# Fitting a nanobody to the UPF0235 protein DRP83_01880

How does a binder grip a surface that offers so few side chains to hold? This site on the UPF0235 protein DRP83_01880, from a Planctomycetota bacterium, combines glycine-containing loops, small residues on neighbouring strands, and an adjacent arginine and aspartate. A binder must accommodate exposed backbone, modest nonpolar patches and both signs of charge.

All structures and binding effects described here are computational predictions rather than laboratory measurements.

Target sequence: MKDIDKLDIRDVPGGAVVAVKVTANSSRDKVLGVLGGALKIATATAPERGRANRAIAEILARSLGVSRRDVAVSAGLTSPHKEFTVSGISAGWLREKLEQV

Starting nanobody: QVQLQESGGGLVQAGGSLRLSCAASGTTFSIDTMGWYRQAPGKEREFVATIADDGRTNYADSVKGRFTISRDNAKNTVYLQMNSLKPEDTAVYYCAVLIPLLIVLYYWGQGTQVTVSS

Folding the sequences together gives this model.
């Protein structure tokens, strides 16, 4: 993935956090790339609170090869500018995995 | 409010061992992930090890085979057994706790100093 070194990923207690920018009501679910320090993700789900967050968590879990239970929104619950936490892994691991997407 | 109480840090000679402990209190929620991180002078805090509530573990490559993380779920306590210590292990070690609610909550401990002399 281009510009992965510019992606805002950091260690937090018990996991790693990635900045995400969400585009809802897209034609499909897809990781679009890195822009402005955030991972851009499109989802076909409506922008209603909760539904987009669950869809993004699922997209991330599949892309990273981790359990859905290990991915959750941790900031920006109702904003297109969000943070998602992946439990139990380091920021370095998360960056390596996202490079392969 | 989650409170983290760390203990077990100190000064040890290279090749020696220390055991760190961290008890979490002030919550009735299940703690999903507990872990240890460290920060050496002039460096960013770095991942050391984590343990999930089901016992799954992850370790930084630099500590694999030397450090062992474990937890006691009845006491909400996480441990780090540090063997074959090296001067480069010198750092402040931080306990970490993650609680999966509607939005993820996470907490750092205050840190405990580990100093490994050559």

Numbering runs sequentially along each chain and follows no antibody scheme. Each candidate carries one mutation in the nanobody and is compared with the incumbent, the best design so far.

## Candidate 1: Y106K

Q: Binder Tyr106, in CDR3, packs against target Val12 and Pro13. Evaluate Y106K: is it predicted to be a better binder, a worse binder, or equivalent?

A: A far worse binder, by prediction, so the starting design remains the incumbent. No reliable bound arrangement emerges. A long, positively charged side chain probably suits this nonpolar patch poorly.

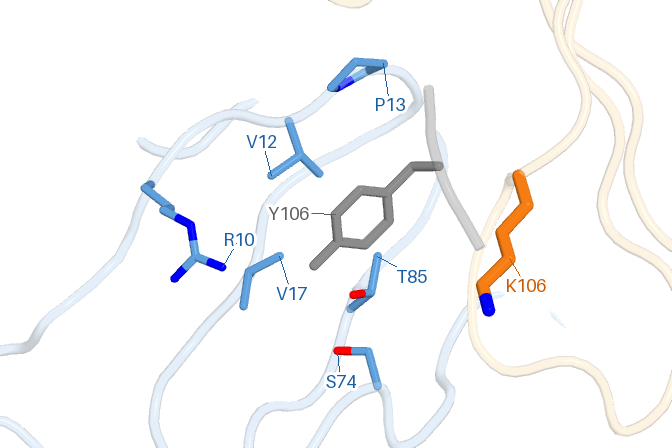
Y106K near target Val12, Pro13 and Thr85, with the old side chain in gray, the new one in orange and target residues in blue. These views use one predicted model apiece and draw its polar contacts as dashes; the text goes by what most predictions agree on, which may be fewer bonds.

## Candidate 2: A52F

Q: Binder Ala52, in CDR2, makes no lasting contact with the target. Does A52F confer improved recognition?

A: Yes, predicted recognition improves, and A52F joins the incumbent. Phe52 packs against target Asp70, Ser87 and Gly88, while binder Asp32 no longer sits close to the like charge of Asp70. The ring probably fills space that alanine leaves empty, helped by glycine's lack of a side chain.

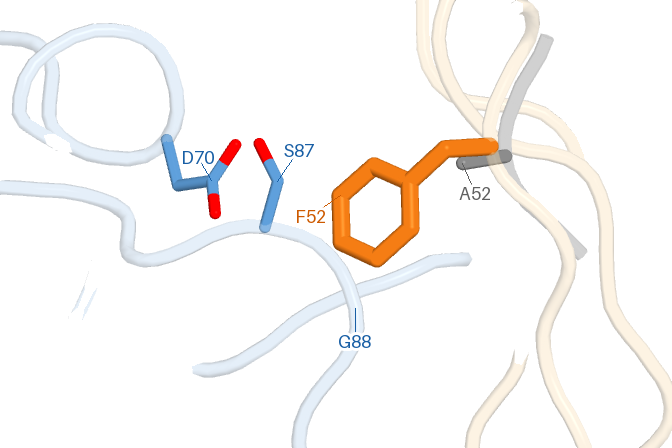
A52F beside target Asp70, Ser87 and Gly88.

## Candidate 3: R56G

Q: Binder Arg56, in CDR2, forms a salt bridge with target Asp70 but also lies near the positive target Arg69. How does R56G alter the interaction?

A: The modelled interaction is greatly diminished, and the incumbent stays. The complex has no dependable pose. Glycine removes both the attraction and the possible repulsion, so the result suggests that the salt bridge matters more.

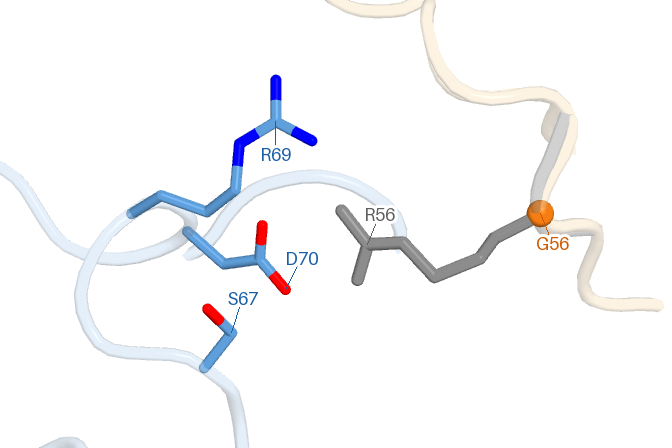
R56G laid onto the earlier design's pose, near target Ser67, Arg69 and Asp70.

## Candidate 4: R56Y

Q: Binder Arg56 still pairs with target Asp70, next to Arg69. Would R56Y leave the nanobody binding any differently from the incumbent?

A: Yes, it is predicted to bind far more weakly, and Arg56 is kept. Again the binding geometry is uncertain. Tyrosine offers bulk and a hydroxyl, yet fares badly as glycine does, which points to the positive charge as the missing ingredient.

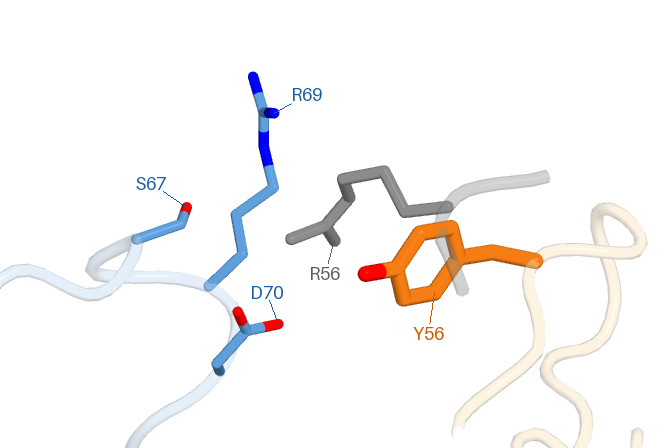
R56Y near target Ser67, Arg69 and Asp70.

## Candidate 5: T33L

Q: Binder Thr33, in CDR1, rests against target Gly14. Evaluate T33L: better binder, worse binder, or equivalent?

A: A much worse binder in the model, so the incumbent stands. No convincing complex is predicted. Leucine reaches farther than threonine and may not fit where the binder lies so close to the target's backbone.

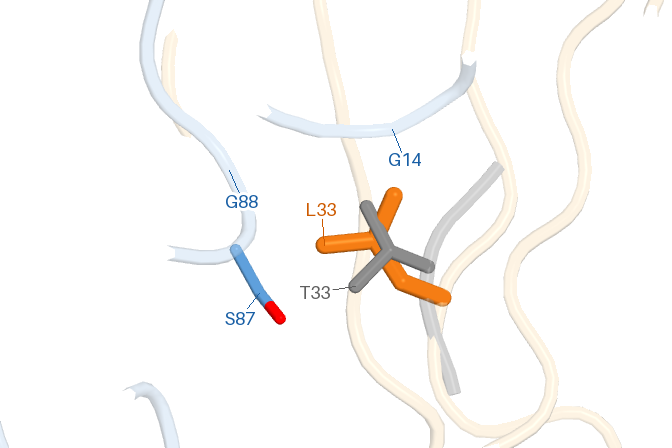
T33L near target Gly14, Ser87 and Gly88.

## Candidate 6: T33Y

Q: Binder Thr33 retains its contact with target Gly14. Does T33Y confer improved recognition?

A: No, predicted recognition worsens sharply, and the mutation is dropped. The nanobody cannot be placed on the target with confidence. Together with the leucine result, this suggests a tight size limit at position 33.

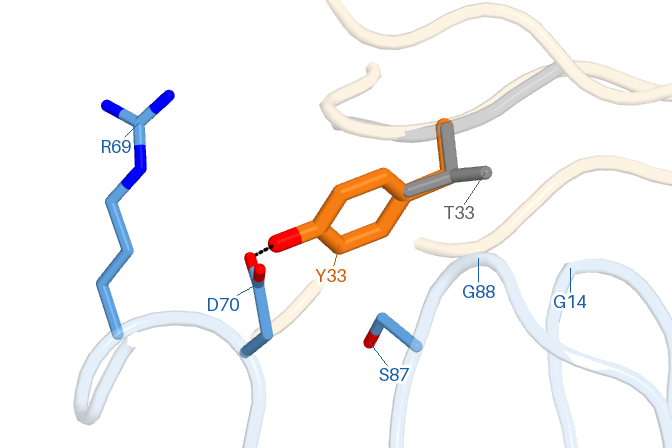
T33Y near target Gly14, Arg69, Asp70, Ser87 and Gly88.

## Candidate 7: Y107L

Q: Binder Tyr107, in CDR3, only grazes target Pro13. How does Y107L alter the interaction?

A: The computed interaction is diminished, so Tyr107 stays. Leu107 brushes Pro13 just as lightly, and the contacts do not explain the loss. Tyrosine may help support the shape of CDR3.

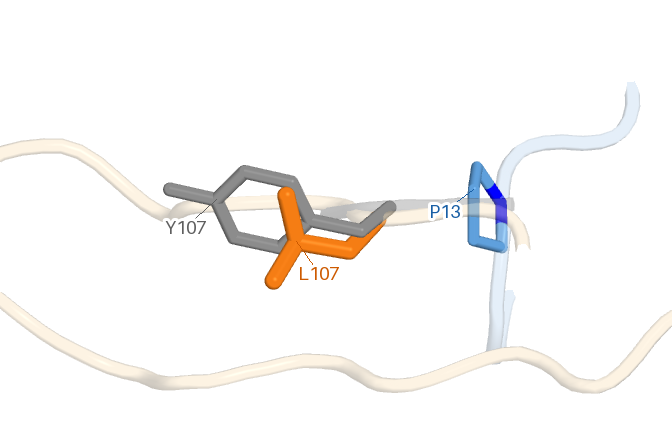
Y107L beside target Pro13.

## Candidate 8: T50Q

Q: Binder Thr50, in CDR2, packs against target Gly88 and hydrogen-bonds to its backbone. Would T50Q leave the nanobody binding any differently?

A: Yes, far more weakly according to the prediction, and the incumbent is unchanged. The model settles on no trustworthy arrangement. Glutamine can form hydrogen bonds too, but its greater length probably puts its polar group in the wrong place for so close a contact.

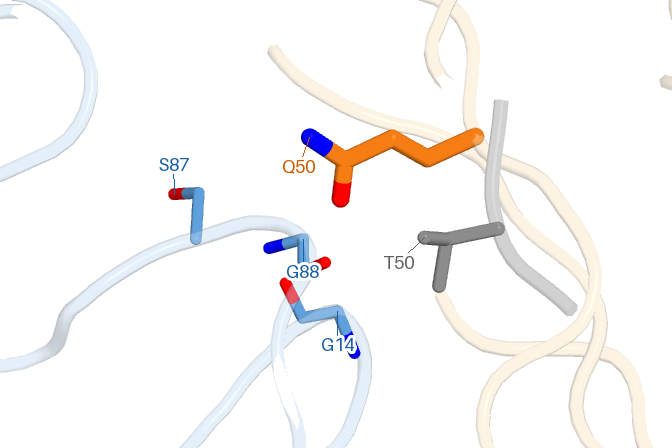
T50Q near target Gly14, Ser87 and Gly88.

## Candidate 9: Y106H

Q: Binder Tyr106 lies against target Val12 and Pro13. Evaluate Y106H: better binder, worse binder, or equivalent?

A: About equivalent in predicted binding, so the incumbent keeps Tyr106. His106 packs against the same two residues. A smaller, largely neutral side chain apparently serves here, in contrast to charged lysine.

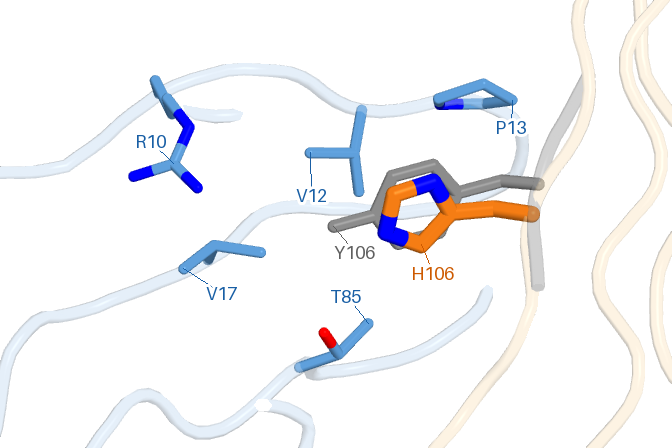
Y106H near target Val12, Pro13 and Thr85.

## Candidate 10: T33V

Q: Binder Thr33 packs against target Gly14. Does T33V confer improved recognition?

A: Yes, modelled recognition improves, and the incumbent becomes T33V/A52F. Val33 touches both Gly14 and Gly88 of the target. Binder Tyr37 gains packing against target Asp11, although binder Asp32 is again near the like charge of target Asp70.

Valine has nearly threonine's shape, with a methyl in place of the hydroxyl. It probably adds nonpolar contact between the two loops without the extra reach of leucine or tyrosine.

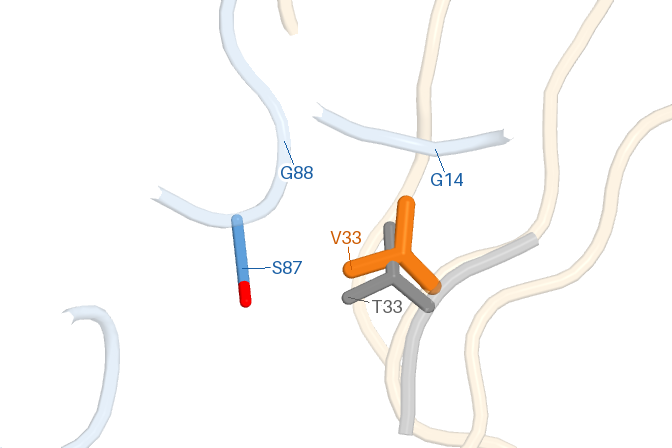
T33V near target Gly14, Ser87 and Gly88.

## Candidate 11: I103L

Q: Binder Ile103, in CDR3, touches target Ser74 in the starting design but has no persistent contact in the incumbent. How does I103L alter the interaction?

A: It leaves the predicted interaction essentially unaltered and is not carried forward. Leu103 finds no stable contact either, so exchanging these isomers plausibly matters little. Elsewhere, binder Tyr106 gains packing and a hydrogen bond with target Thr85, and binder Asp32 is no longer close to target Asp70, with no clear net benefit.

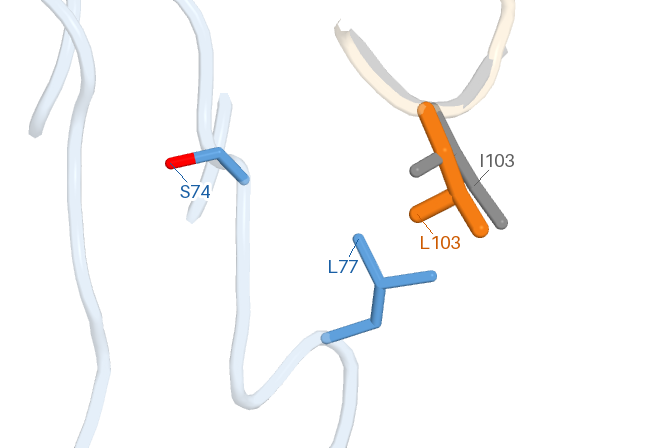
I103L near target Ser74 and Leu77.

## Candidate 12: N58R

Q: Binder Asn58, in CDR2, hydrogen-bonds to the backbone of target Gly88. Would N58R leave the nanobody binding any differently?

A: Yes, it is expected to bind more weakly, so Asn58 stays. Arg58 gives up the hydrogen bond and packs against target Ile89 and Trp93 instead. That packing apparently does not repay the loss of a well-placed bond to the backbone.

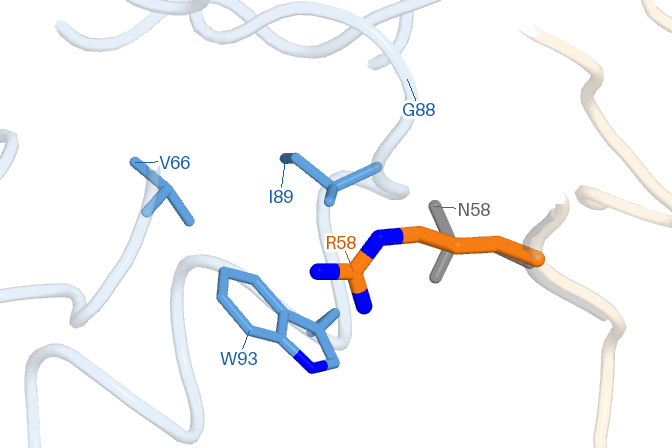
N58R near target Gly88, Ile89 and Trp93.

## Candidate 13: T50Y

Q: Binder Thr50 holds target Gly88 through packing and a backbone hydrogen bond. Evaluate T50Y: better binder, worse binder, or equivalent?

A: A far worse binder, as computed, and the incumbent remains. Tyr50 hydrogen-bonds to the backbone of target Val12, Gly14 and Gly15 and packs against Gly14, Gly15, Gly88 and Ile89, but the bond to Gly88 is gone. Binder Tyr37 loses its own bond to target Gly14 and gains one to Asp11.

More contacts need not mean a better fit. The ring may intrude on backbone that Tyr37 already serves, and both replacements for Thr50 suggest that this position needs a short side chain.

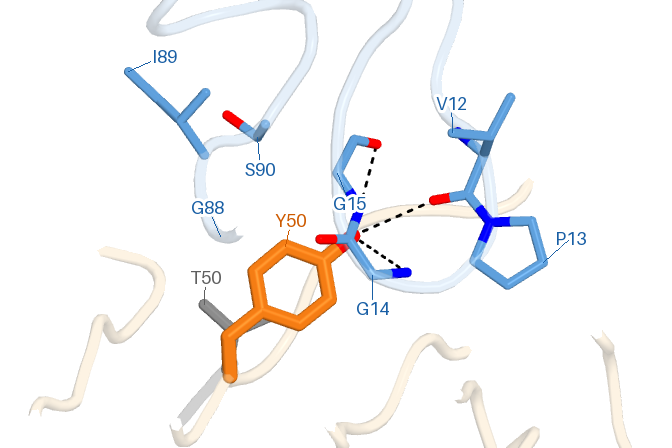
T50Y near target Val12, Gly14, Gly15, Gly88 and Ile89.

## Candidate 14: P100K

Q: Binder Pro100, in CDR3, has no consistent contact with the target. Does P100K confer improved recognition?

A: Yes, predicted recognition improves, and the incumbent becomes T33V/A52F/P100K. Lys100 hydrogen-bonds to the backbone of target Arg69. Binder Tyr106 gains packing and a hydrogen bond with target Thr85, binder Leu98 loses contact with target Ser87, and binder Asp32 is no longer near target Asp70.

The Tyr106 and Asp32 changes also accompany I103L without benefit, so the lysine's bond to a backbone carbonyl is the likelier cause. Removing proline may also let the loop adjust.

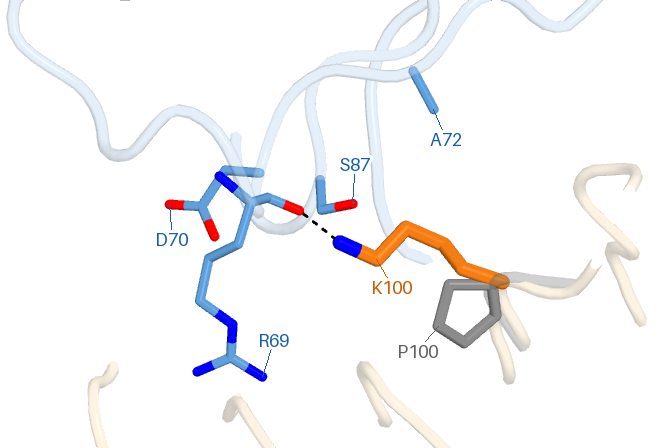
P100K near target Arg69, Asp70, Ala72 and Ser87.

## Candidate 15: Y106N

Q: Binder Tyr106 now packs against target Val12, Pro13 and Thr85, and hydrogen-bonds to Thr85. How does Y106N alter the interaction?

A: The modelled interaction is about the same, so Tyr106 is retained. Asn106 loses Thr85 but still packs against Val12 and Pro13, adding a hydrogen bond to the Pro13 backbone. Binder Leu98 regains target Ser87, and binder Val104 picks up target Thr85. These gains may offset the loss. A ring seems unnecessary here, which leaves charge or shape as lysine's likely problem.

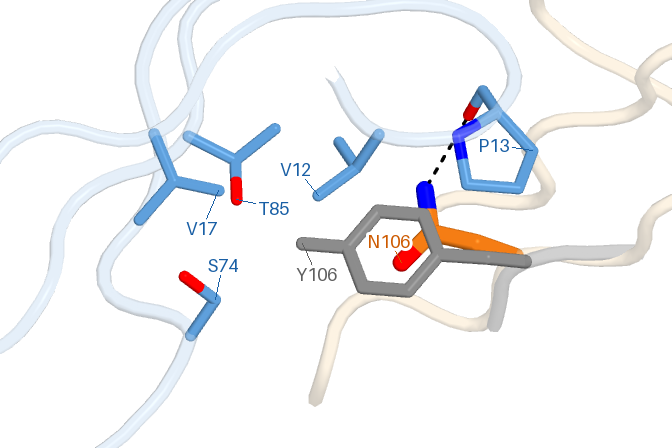
Y106N near target Val12, Pro13 and Thr85.

## Candidate 16: D53S

Q: Binder Asp53, in CDR2, forms a salt bridge with target Arg69. Would D53S leave the nanobody binding any differently?

A: No, essentially no differently in the prediction, and the incumbent stands. Ser53 makes no regular contact with the target. The lost salt bridge apparently contributes little, perhaps because water competes well for both charges.

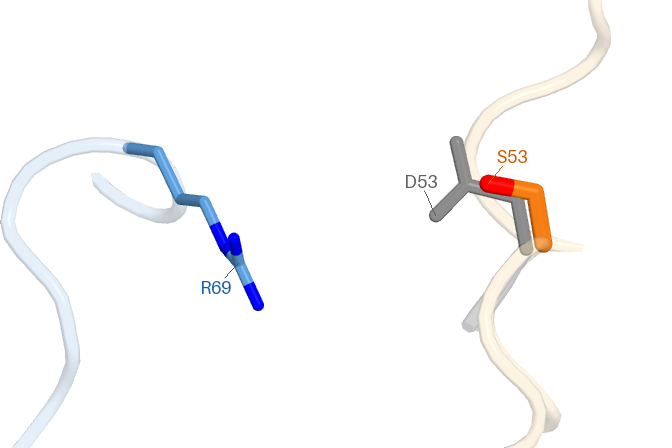
D53S beside target Arg69.

## What this target asks of a binder

The best design overall is T33V/A52F/P100K. It is predicted to bind far better than the starting nanobody, and its interface is modelled with confidence.

Final nanobody: QVQLQESGGGLVQAGGSLRLSCAASGTTFSIDVMGWYRQAPGKEREFVATIFDDGRTNYADSVKGRFTISRDNAKNTVYLQMNSLKPEDTAVYYCAVLIKLLIVLYYWGQGTQVTVSS

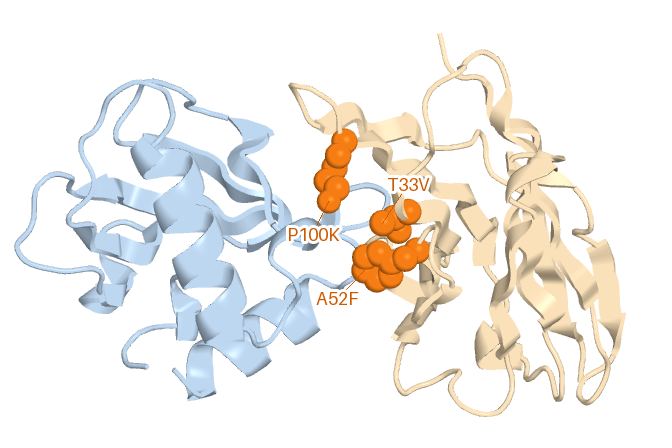
The whole final complex, with the target in pale blue, the binder in pale orange and the side chains that differ from the start as orange spheres.

The predictions favor a close fit to the target's loop backbone. Around target Gly14 and Gly88, that means a small, branched, nonpolar residue at binder position 33, short polar Thr50 and Asn58 for hydrogen bonds, and a phenyl ring at 52. Binder Tyr37 bonds to the backbone of target Val12, Gly14 and Gly15, while binder Ala96 and Trp108 cover target Pro13, although these three binder positions are untested.

At the charged patch, the predictions favor binder Arg56 paired with target Asp70 and binder Lys100 reaching the backbone of target Arg69. The salt bridge from binder Asp53 appears dispensable. Binder position 106 accepts tyrosine, histidine or asparagine against target Val12 and Pro13.

The changes to avoid, on these predictions, are longer or bulkier side chains at binder positions 33 and 50, loss of the positive charge at 56, arginine at 58, lysine at 106 and leucine at 107.